# Nanobody variants against YbaQ

The target is the bacterial putative HTH-type transcriptional regulator YbaQ.

Target sequence: MTIKRDDIDKRKVDFSDVRSGRRLPPVHPGEILRDEFLTPMGISVYELANAIKVPRSRTNDIVLGRRAITTDTAMRLGRYFGVSPEFWINLQARYDLDVADRTVRRRIEQEVAPRAA

Starting nanobody, numbered sequentially along the chain: EVQLVESGGGLVQPGGSLRLSCAASGRTRGLLNMAWYRQAPGKGRELVAGIDLGGITNYADSVKGRFTISRDNAKNTLYLQMNSLRPEDTAVYYCVASSSVEAPINPDKESAYPYWGQGTLVTVSS

The predicted pose of the binder on its target:
């Protein structure tokens, strides 16, 4: 299949023309931890806290979406579950950017001009 | 409850490039891994490249440096940029996905991917 010209970027025709999705709420990494790891594996928050040596209140706050996953916690989760620490770190970064995009993007764009090149 | 639709396949000369796309729909929020598998005529399926929800990638040795997998979670779309294509890359390419933690733990395991698209044919020929 040959591709037509590369003018996709020059027109309103882009890959977002596939209008299949609505904007979803930001997904806190604690939701992924709870819903895709803990619940299917039958692991309680308290069991996790003991296993990764993180205080129960901190672990609970992460699962409830009240607290960020720090690098230290990401390394502990990665060790425990067998995924890379970057899995958790990147989920947290995505969440933070998604929230910021909805809350502070306009203000930042008003306050900070692009650097003149 | 997840549907995957591939596009972008076709006929291309050796050394050329193609970009495959896969649109995911349905219950896509919990997809922990997406990947591309391929099946050449008369051969079994093999993993080409995978990417998890955190953006961590893995590649078959035969495509490293030539193929790039990427994922746009906002659009629920998976991509495979294929450069420097060779005749041995000729295959049907399948978009696959998983909501199971087995997939990011063992991303090479075919049984970790319950959702499969219909496939898109890539032919690399003079």
């Amino acid at each position: 299949m040959t591709i037509k010209r590369d003018d996709i970027d020059k027109r309103k025709v882009d890959f977002s023309d596939v209008r299949s999705g609505r904007r979803l709420p930001p997904v806190h990494p604690g939701e992924i931890l709870r819903d895709e790891f803990l619940t299917p594996m039958g692991i309680s928050v308290y069991e996790l806290a003991n296993a990764i040596k993180v205080p129960r209140s901190r672990t609970n706050d992460i699962v409830l979406g009240r607290r960020a996953i720090t690098t230290d916690t990401a390394m502990r989760l990665g060790r425990y579950f067998g995924v890379s620490p970057e899995f958790w770190i990147n989920l947290q970064a995505r969440y933070d950017l998604d929230v910021a995009d909805r809350t502070v993007r306009r203000r930042i764009e008003q306050e900070v001009a692009p650097r003149a090149a | 409850e997840v549907q995957l639709v591939e596009s972008g396949g076709g006929l291309v000369q050796p050394g050329g490039s193609l970009r495959l796309s896969c649109a995911a729909s349905g219950r896509t929020r919990g997809l922990l891994n997406m990947a591309w598998y391929r099946q050449a005529p008369g051969k079994g399926r093999e993993l080409v490249a995978g990417i998890d929800l955190g953006g961590i990638t893995n590649y078959a040795d035969s495509v490293k440096g030539r193929f790039t997998i990427s994922r746009d979670n906002a659009k629920n779309t998976l991509y495979l940029q294929m450069n420097s294509l060779r005749p041995e890359d000729t295959a049907v390419y399948y978009c696959v996905a998983s909501s199971s933690v087995e997939a990011p733990i063992n991303p090479d395991k075919e049984s970790a991917y319950p959702y499969w698209g219909q496939g898109t044919l890539v032919t690399v020929s003079s």

All structures and outcomes here are computed predictions, not laboratory measurements.

## CDR3 and CDR1 around the target's F37 and V83

The first mutant is V101P+I105R. In the binder's CDR3, V101 rests against the target's F37, and I105 against its G82. The predictions suggest that this variant binds more strongly than the starting design, and both changes are kept. The pose shifts, yet P101 and R105 retain the same partners. Proline may stiffen the loop, but neither change can be credited alone.

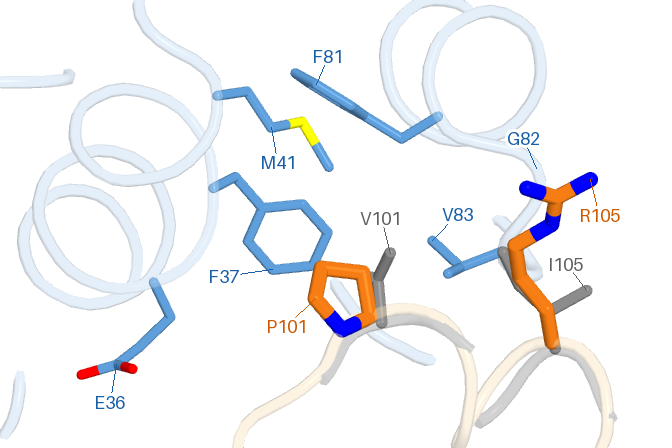
V101P+I105R beside target F37, M41 and G82, with the old binder laid onto the new pose, old side chains gray, new ones orange and target residues blue. Dashes in these pictures mark polar contacts in a single prediction; the text counts only contacts that most of the models share.

L32N replaces a CDR1 leucine that lies against the target's E36 and F37. Should the binder carry it, affinity is expected to fall far below that of the best design so far. The binder can no longer be placed reliably, probably because a short, polar amide covers an aromatic ring poorly.

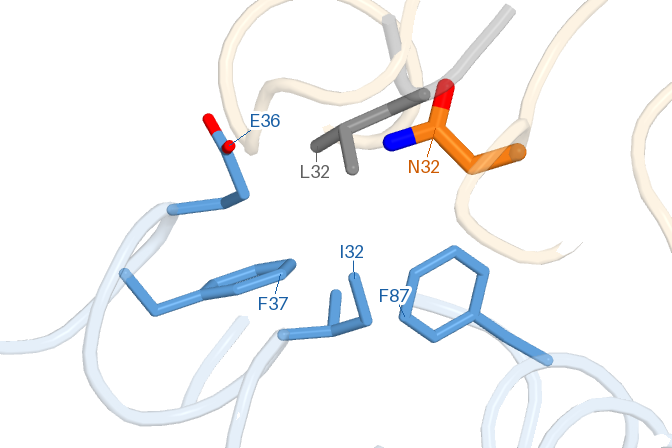
L32N with target I32, E36, F37 and F87.

P104V+R105I replaces the proline touching the target's V83 and F87 and restores the isoleucine beside its G82. This form is predicted to grip more tightly and becomes the best design so far. V104 keeps both partners, while I105 only grazes target F81, G82 and V83. Valine may suit this nonpolar patch better, although the reversion could also contribute.

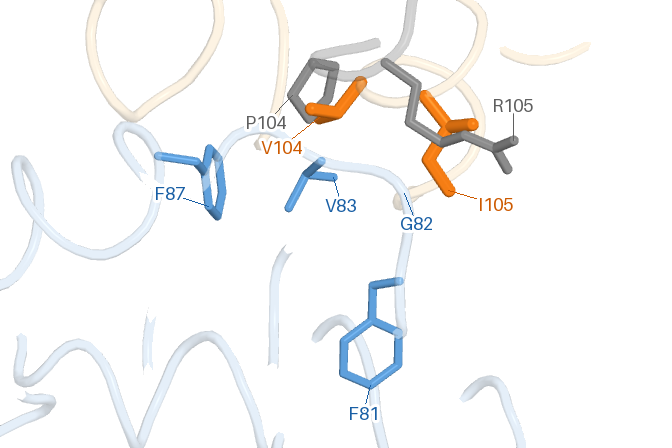
P104V+R105I with target F81, G82, V83 and F87.

## The loops facing the target's E36 and F87

R27Y+I56P+S99K involves all three binding loops. R27 forms a salt bridge with the target's E36, S99 brushes the same glutamate, and I56 leans on target E86 and F87. In this variant, the modelled bond with the target is far weaker, and no dependable pose emerges. The lost charge pair or a proline distorting CDR2 could be responsible.

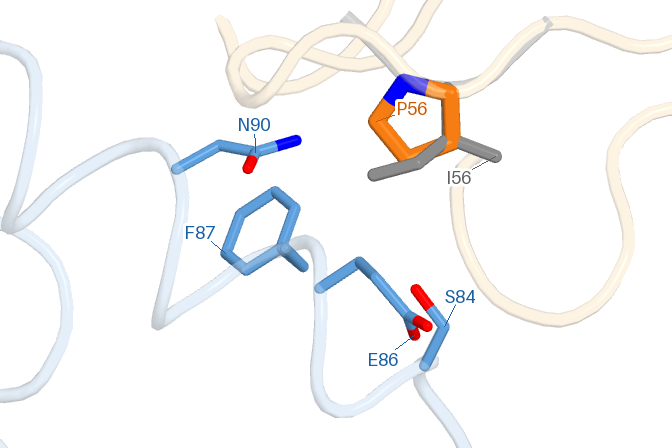
I56P, overlaid on the earlier pose, near target E86, F87 and N90.

D52W changes a CDR2 aspartate that sits against the target's F87. Predicted binding worsens sharply, leaving the new contacts uncertain. Pairing aromatic rings is often favorable, but tryptophan probably needs more room than this site offers.

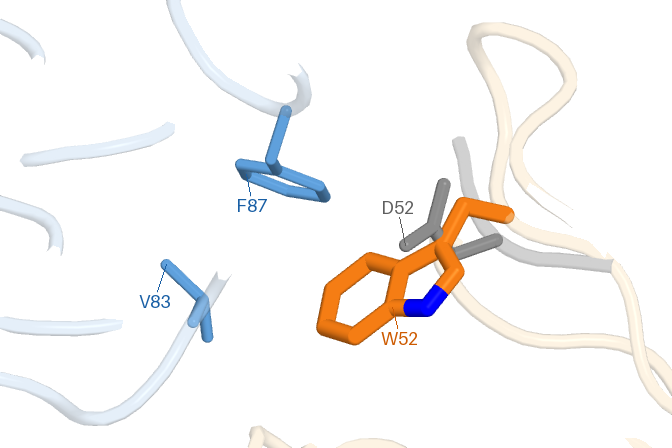
D52W, overlaid on the earlier pose, near target V83 and F87.

R27K+V104Y alters the arginine paired with target E36 and the valine covering target V83 and F87. Introduced into this binder, the pair is a major predicted setback, with no trustworthy placement. Lysine keeps the charge but has less reach, and tyrosine may overfill the nonpolar patch.

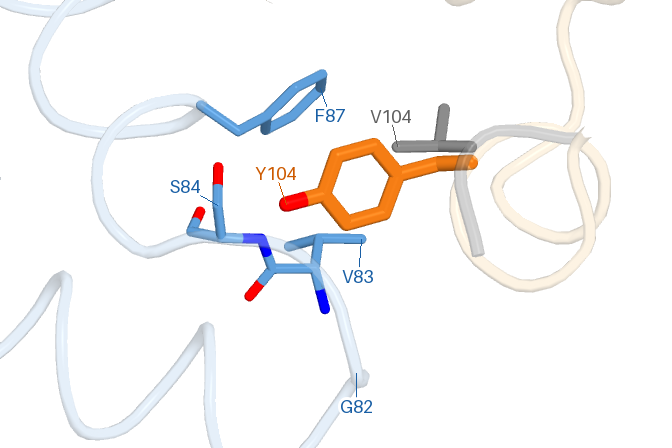
V104Y, overlaid on the earlier pose, beside target G82, V83, S84 and F87.

R27K+L32F combines the same lysine with a change to the leucine on target E36 and F37. This variant seems, by computation, to bind far less strongly than the best design so far, and its pose is unresolved. Phenylalanine is hydrophobic but may be too broad here, though its effect cannot be separated from that of R27K.

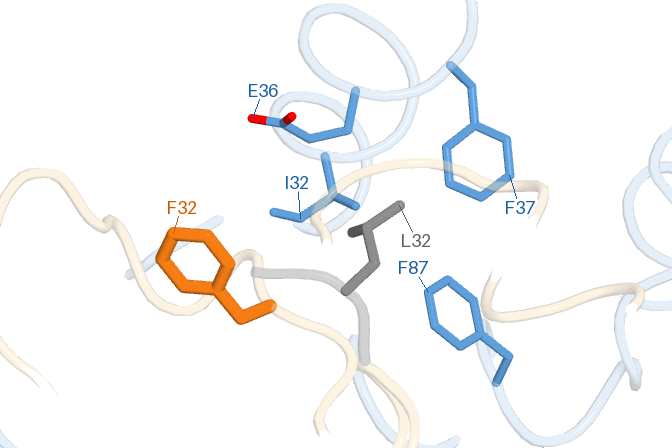
L32F, overlaid on the earlier pose, among target I32, E36, F37 and F87.

G30H+L32Y changes that leucine together with a glycine that just reaches the target's E36. Should the binder carry both, its predicted affinity drops steeply. No reliable complex is found, and the added rings may crowd CDR1 against the target helix.

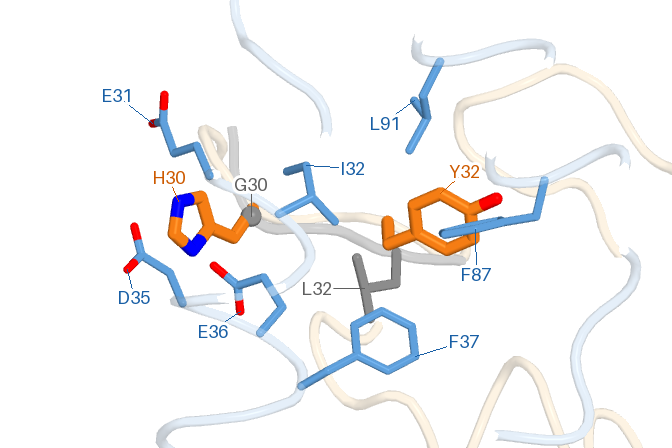
G30H+L32Y, overlaid on the earlier pose, near target I32, D35, E36 and F37.

G30S+I56G+V104L alters the glycine near target E36, the isoleucine on target E86 and F87, and the valine on target V83 and F87. This form is modelled to grip more tightly, and all three changes are carried forward. S30 rests against E36 and hydrogen-bonds to it, L104 keeps the valine's partners, and G56 makes no lasting contact. Elsewhere, the binder's R29 gains contact with target V27, while its L53 leaves target F87. The hydrogen bond and the longer leucine plausibly outweigh the losses, but their shares are unknown.

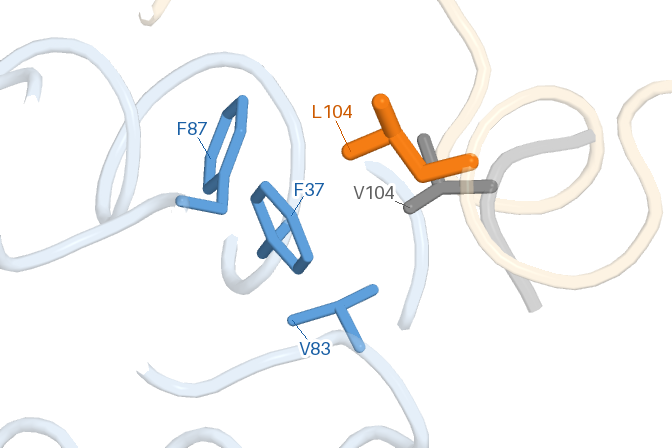
V104L with target F37, V83 and F87.

## CDR1 and CDR2 along the target's helices

R27G+D52G+L53F changes R27, which now has no persistent partner, D52 on the target's F87, and L53 against its I32 and L91. In this variant, the computed bond is far weaker than in the best design so far, and the binder's position is uncertain. Glycine may leave a gap beside F87, or phenylalanine may fit poorly where leucine sat.

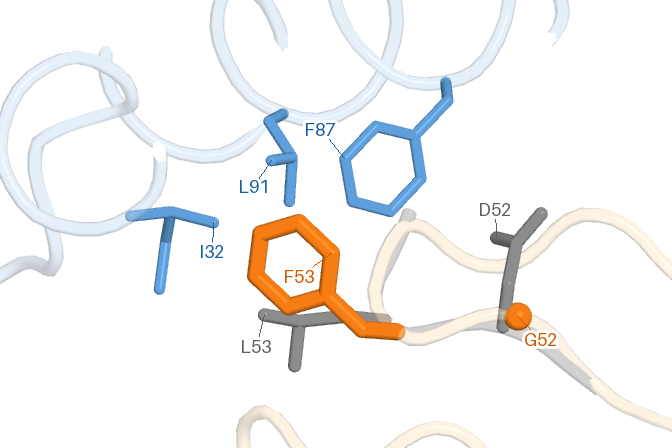
D52G+L53F, overlaid on the earlier pose, with target I32, F87 and L91.

S30G+L32F+I105N replaces the serine bonded to target E36, the leucine now touching target I32, E36 and F37, and the isoleucine skimming the target around G82. Predicted binding worsens greatly, and no credible pose remains. This again fits a preference for leucine at binder position 32, although losing the serine hydroxyl or making position 105 polar may also matter.

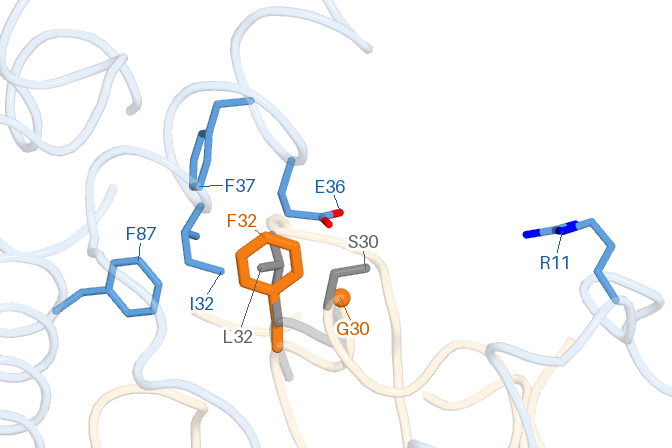
S30G+L32F with target I32, E36, F37 and F87.

N33M changes a CDR1 asparagine that has no consistent contact with the target. Introduced into this binder, it is a predicted improvement and is kept. M33 has no stable target partner either, so the contacts do not explain the gain. An effect on the binder's own loop structure is possible.

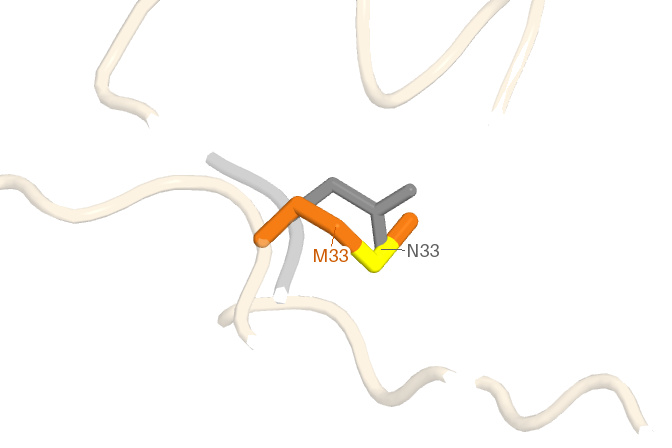
N33M, with no target residue close enough to draw.

G54T adds a side chain to the CDR2 glycine whose backbone hydrogen-bonds to the target's N90. The variant appears in the model to bind less strongly than the best design so far. T54 touches target F87, N90 and L91, but the backbone bond disappears and the binder's D52 loses F87. The branched side chain probably nudges the loop out of place, costing more than its new contacts supply.

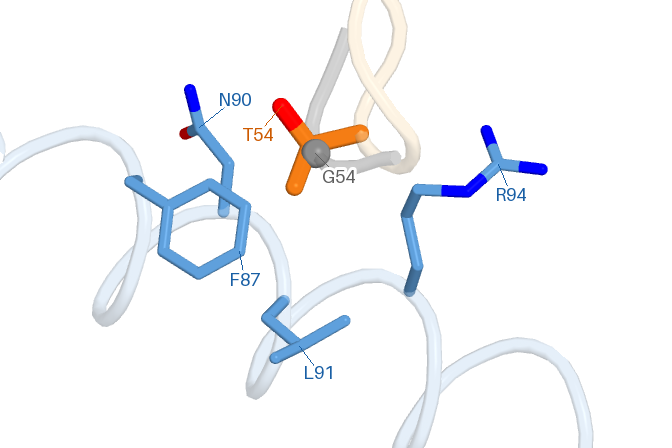
G54T with target F87, N90, L91 and R94.

## CDR1 near the target's P25 to E36 stretch, with CDR2 and CDR3

R29F+G54Y+S99I changes the same glycine, the serine at the edge of target E36, and R29. This arginine hydrogen-bonds to the backbone of the target's P25 and P26, lies along its V27 and forms a salt bridge with its E31. With these changes, affinity is expected to fall a long way, and the complex cannot be modelled with confidence. Phenylalanine cannot reproduce arginine's polar bonds, and tyrosine may crowd CDR2.

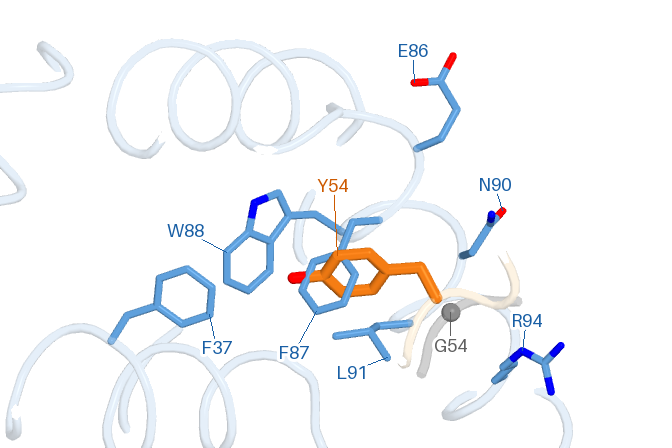
G54Y, overlaid on the earlier pose, near target F87, N90, L91 and R94.

N106I replaces a CDR3 asparagine with no regular target partner. This form is predicted to grip about as tightly as the best design so far, and the change is not kept. I106 also makes no lasting contact, which probably explains the indifference.

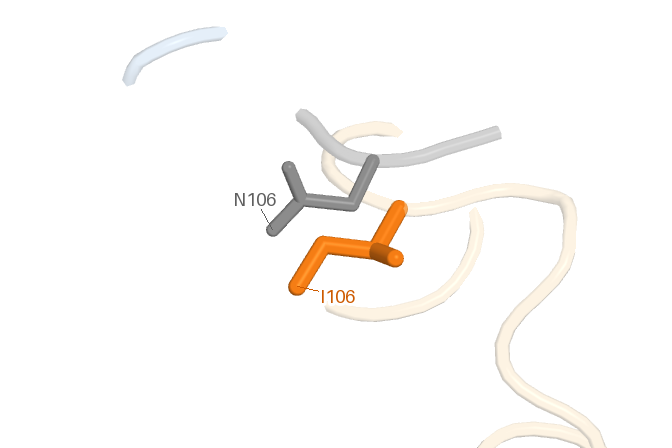
N106I, with no target residue near enough to show.

R29Y+P101K changes the arginine spanning target P25, P26, V27 and E31, and the proline on target F37 and M41. In this variant, the predicted bond is far weaker. The pose shifts, and Y29 trades the arginine's network for a hydrogen bond to target D35. K101 keeps the proline's partners and bonds to the backbone of target F81, while the binder's I105 settles against target G82. The lost arginine network is a likely cost, though lysine may contribute.

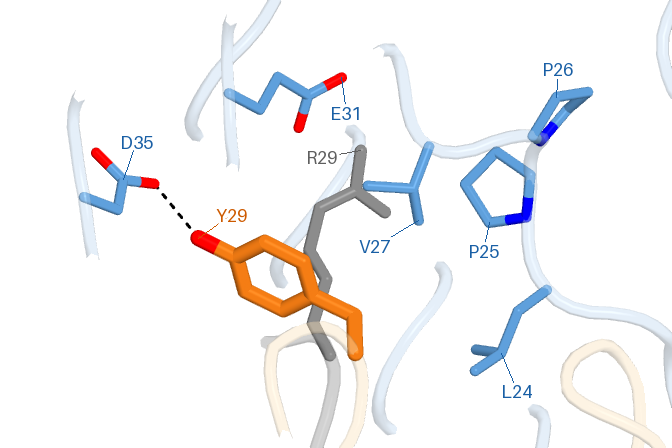
R29Y with target P25, P26, V27, E31 and D35.

S30R replaces the serine that touches and hydrogen-bonds to the target's E36. Predicted binding roughly holds, and serine stays. In a shifted pose, R30 meets target V27 and forms salt bridges with target E31, D35 and E36, but approaches the target's positive R34. The binder's R29 gains target L24 and loses its bridge to E31. Repulsion and competition between the arginines may cancel the new attractions.

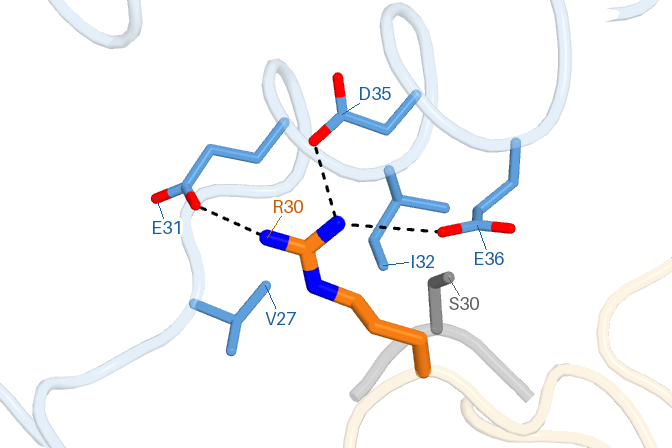
S30R with target V27, E31, D35 and E36.

## The interface as a whole

The best design overall is the start with G30S+N33M+I56G+V101P+P104L. It is predicted to bind far better than the start, with moderate confidence in the modelled interface.

Final sequence: EVQLVESGGGLVQPGGSLRLSCAASGRTRSLLMMAWYRQAPGKGRELVAGIDLGGGTNYADSVKGRFTISRDNAKNTLYLQMNSLRPEDTAVYYCVASSSPEALINPDKESAYPYWGQGTLVTVSS

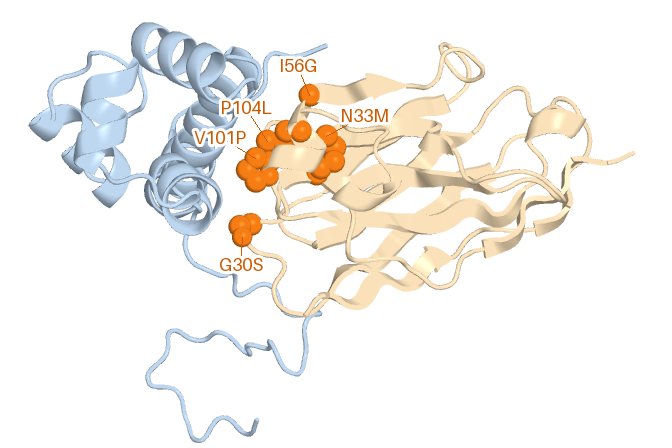
The final complex, with the target pale blue, the binder pale orange and side chains that differ from the start as orange spheres.

The predictions favor moderately sized aliphatic side chains over YbaQ's nonpolar surface: binder L32 on target I32 and F37, L53 on target I32 and L91, P101 on target F37 and M41, and L104 on target V83 and F87. In CDR2 they favor the compact D52 beside target F87, and G54, whose backbone reaches target N90. In CDR1 they favor R29 for target E31 and the nearby backbone, and a hydrogen-bond donor at position 30 for target E36. Methionine at binder position 33 helps without steady contact.

The clearest changes to avoid, each tested alone, are polar asparagine at binder position 32, bulky tryptophan at 52 and branched threonine at 54. Mutants with aromatic rings at 29, 32, 53, 54 or 104 also fare badly, though always alongside other changes. Against this target, the predictions favor a close fit and intact polar bonds over added bulk or charge.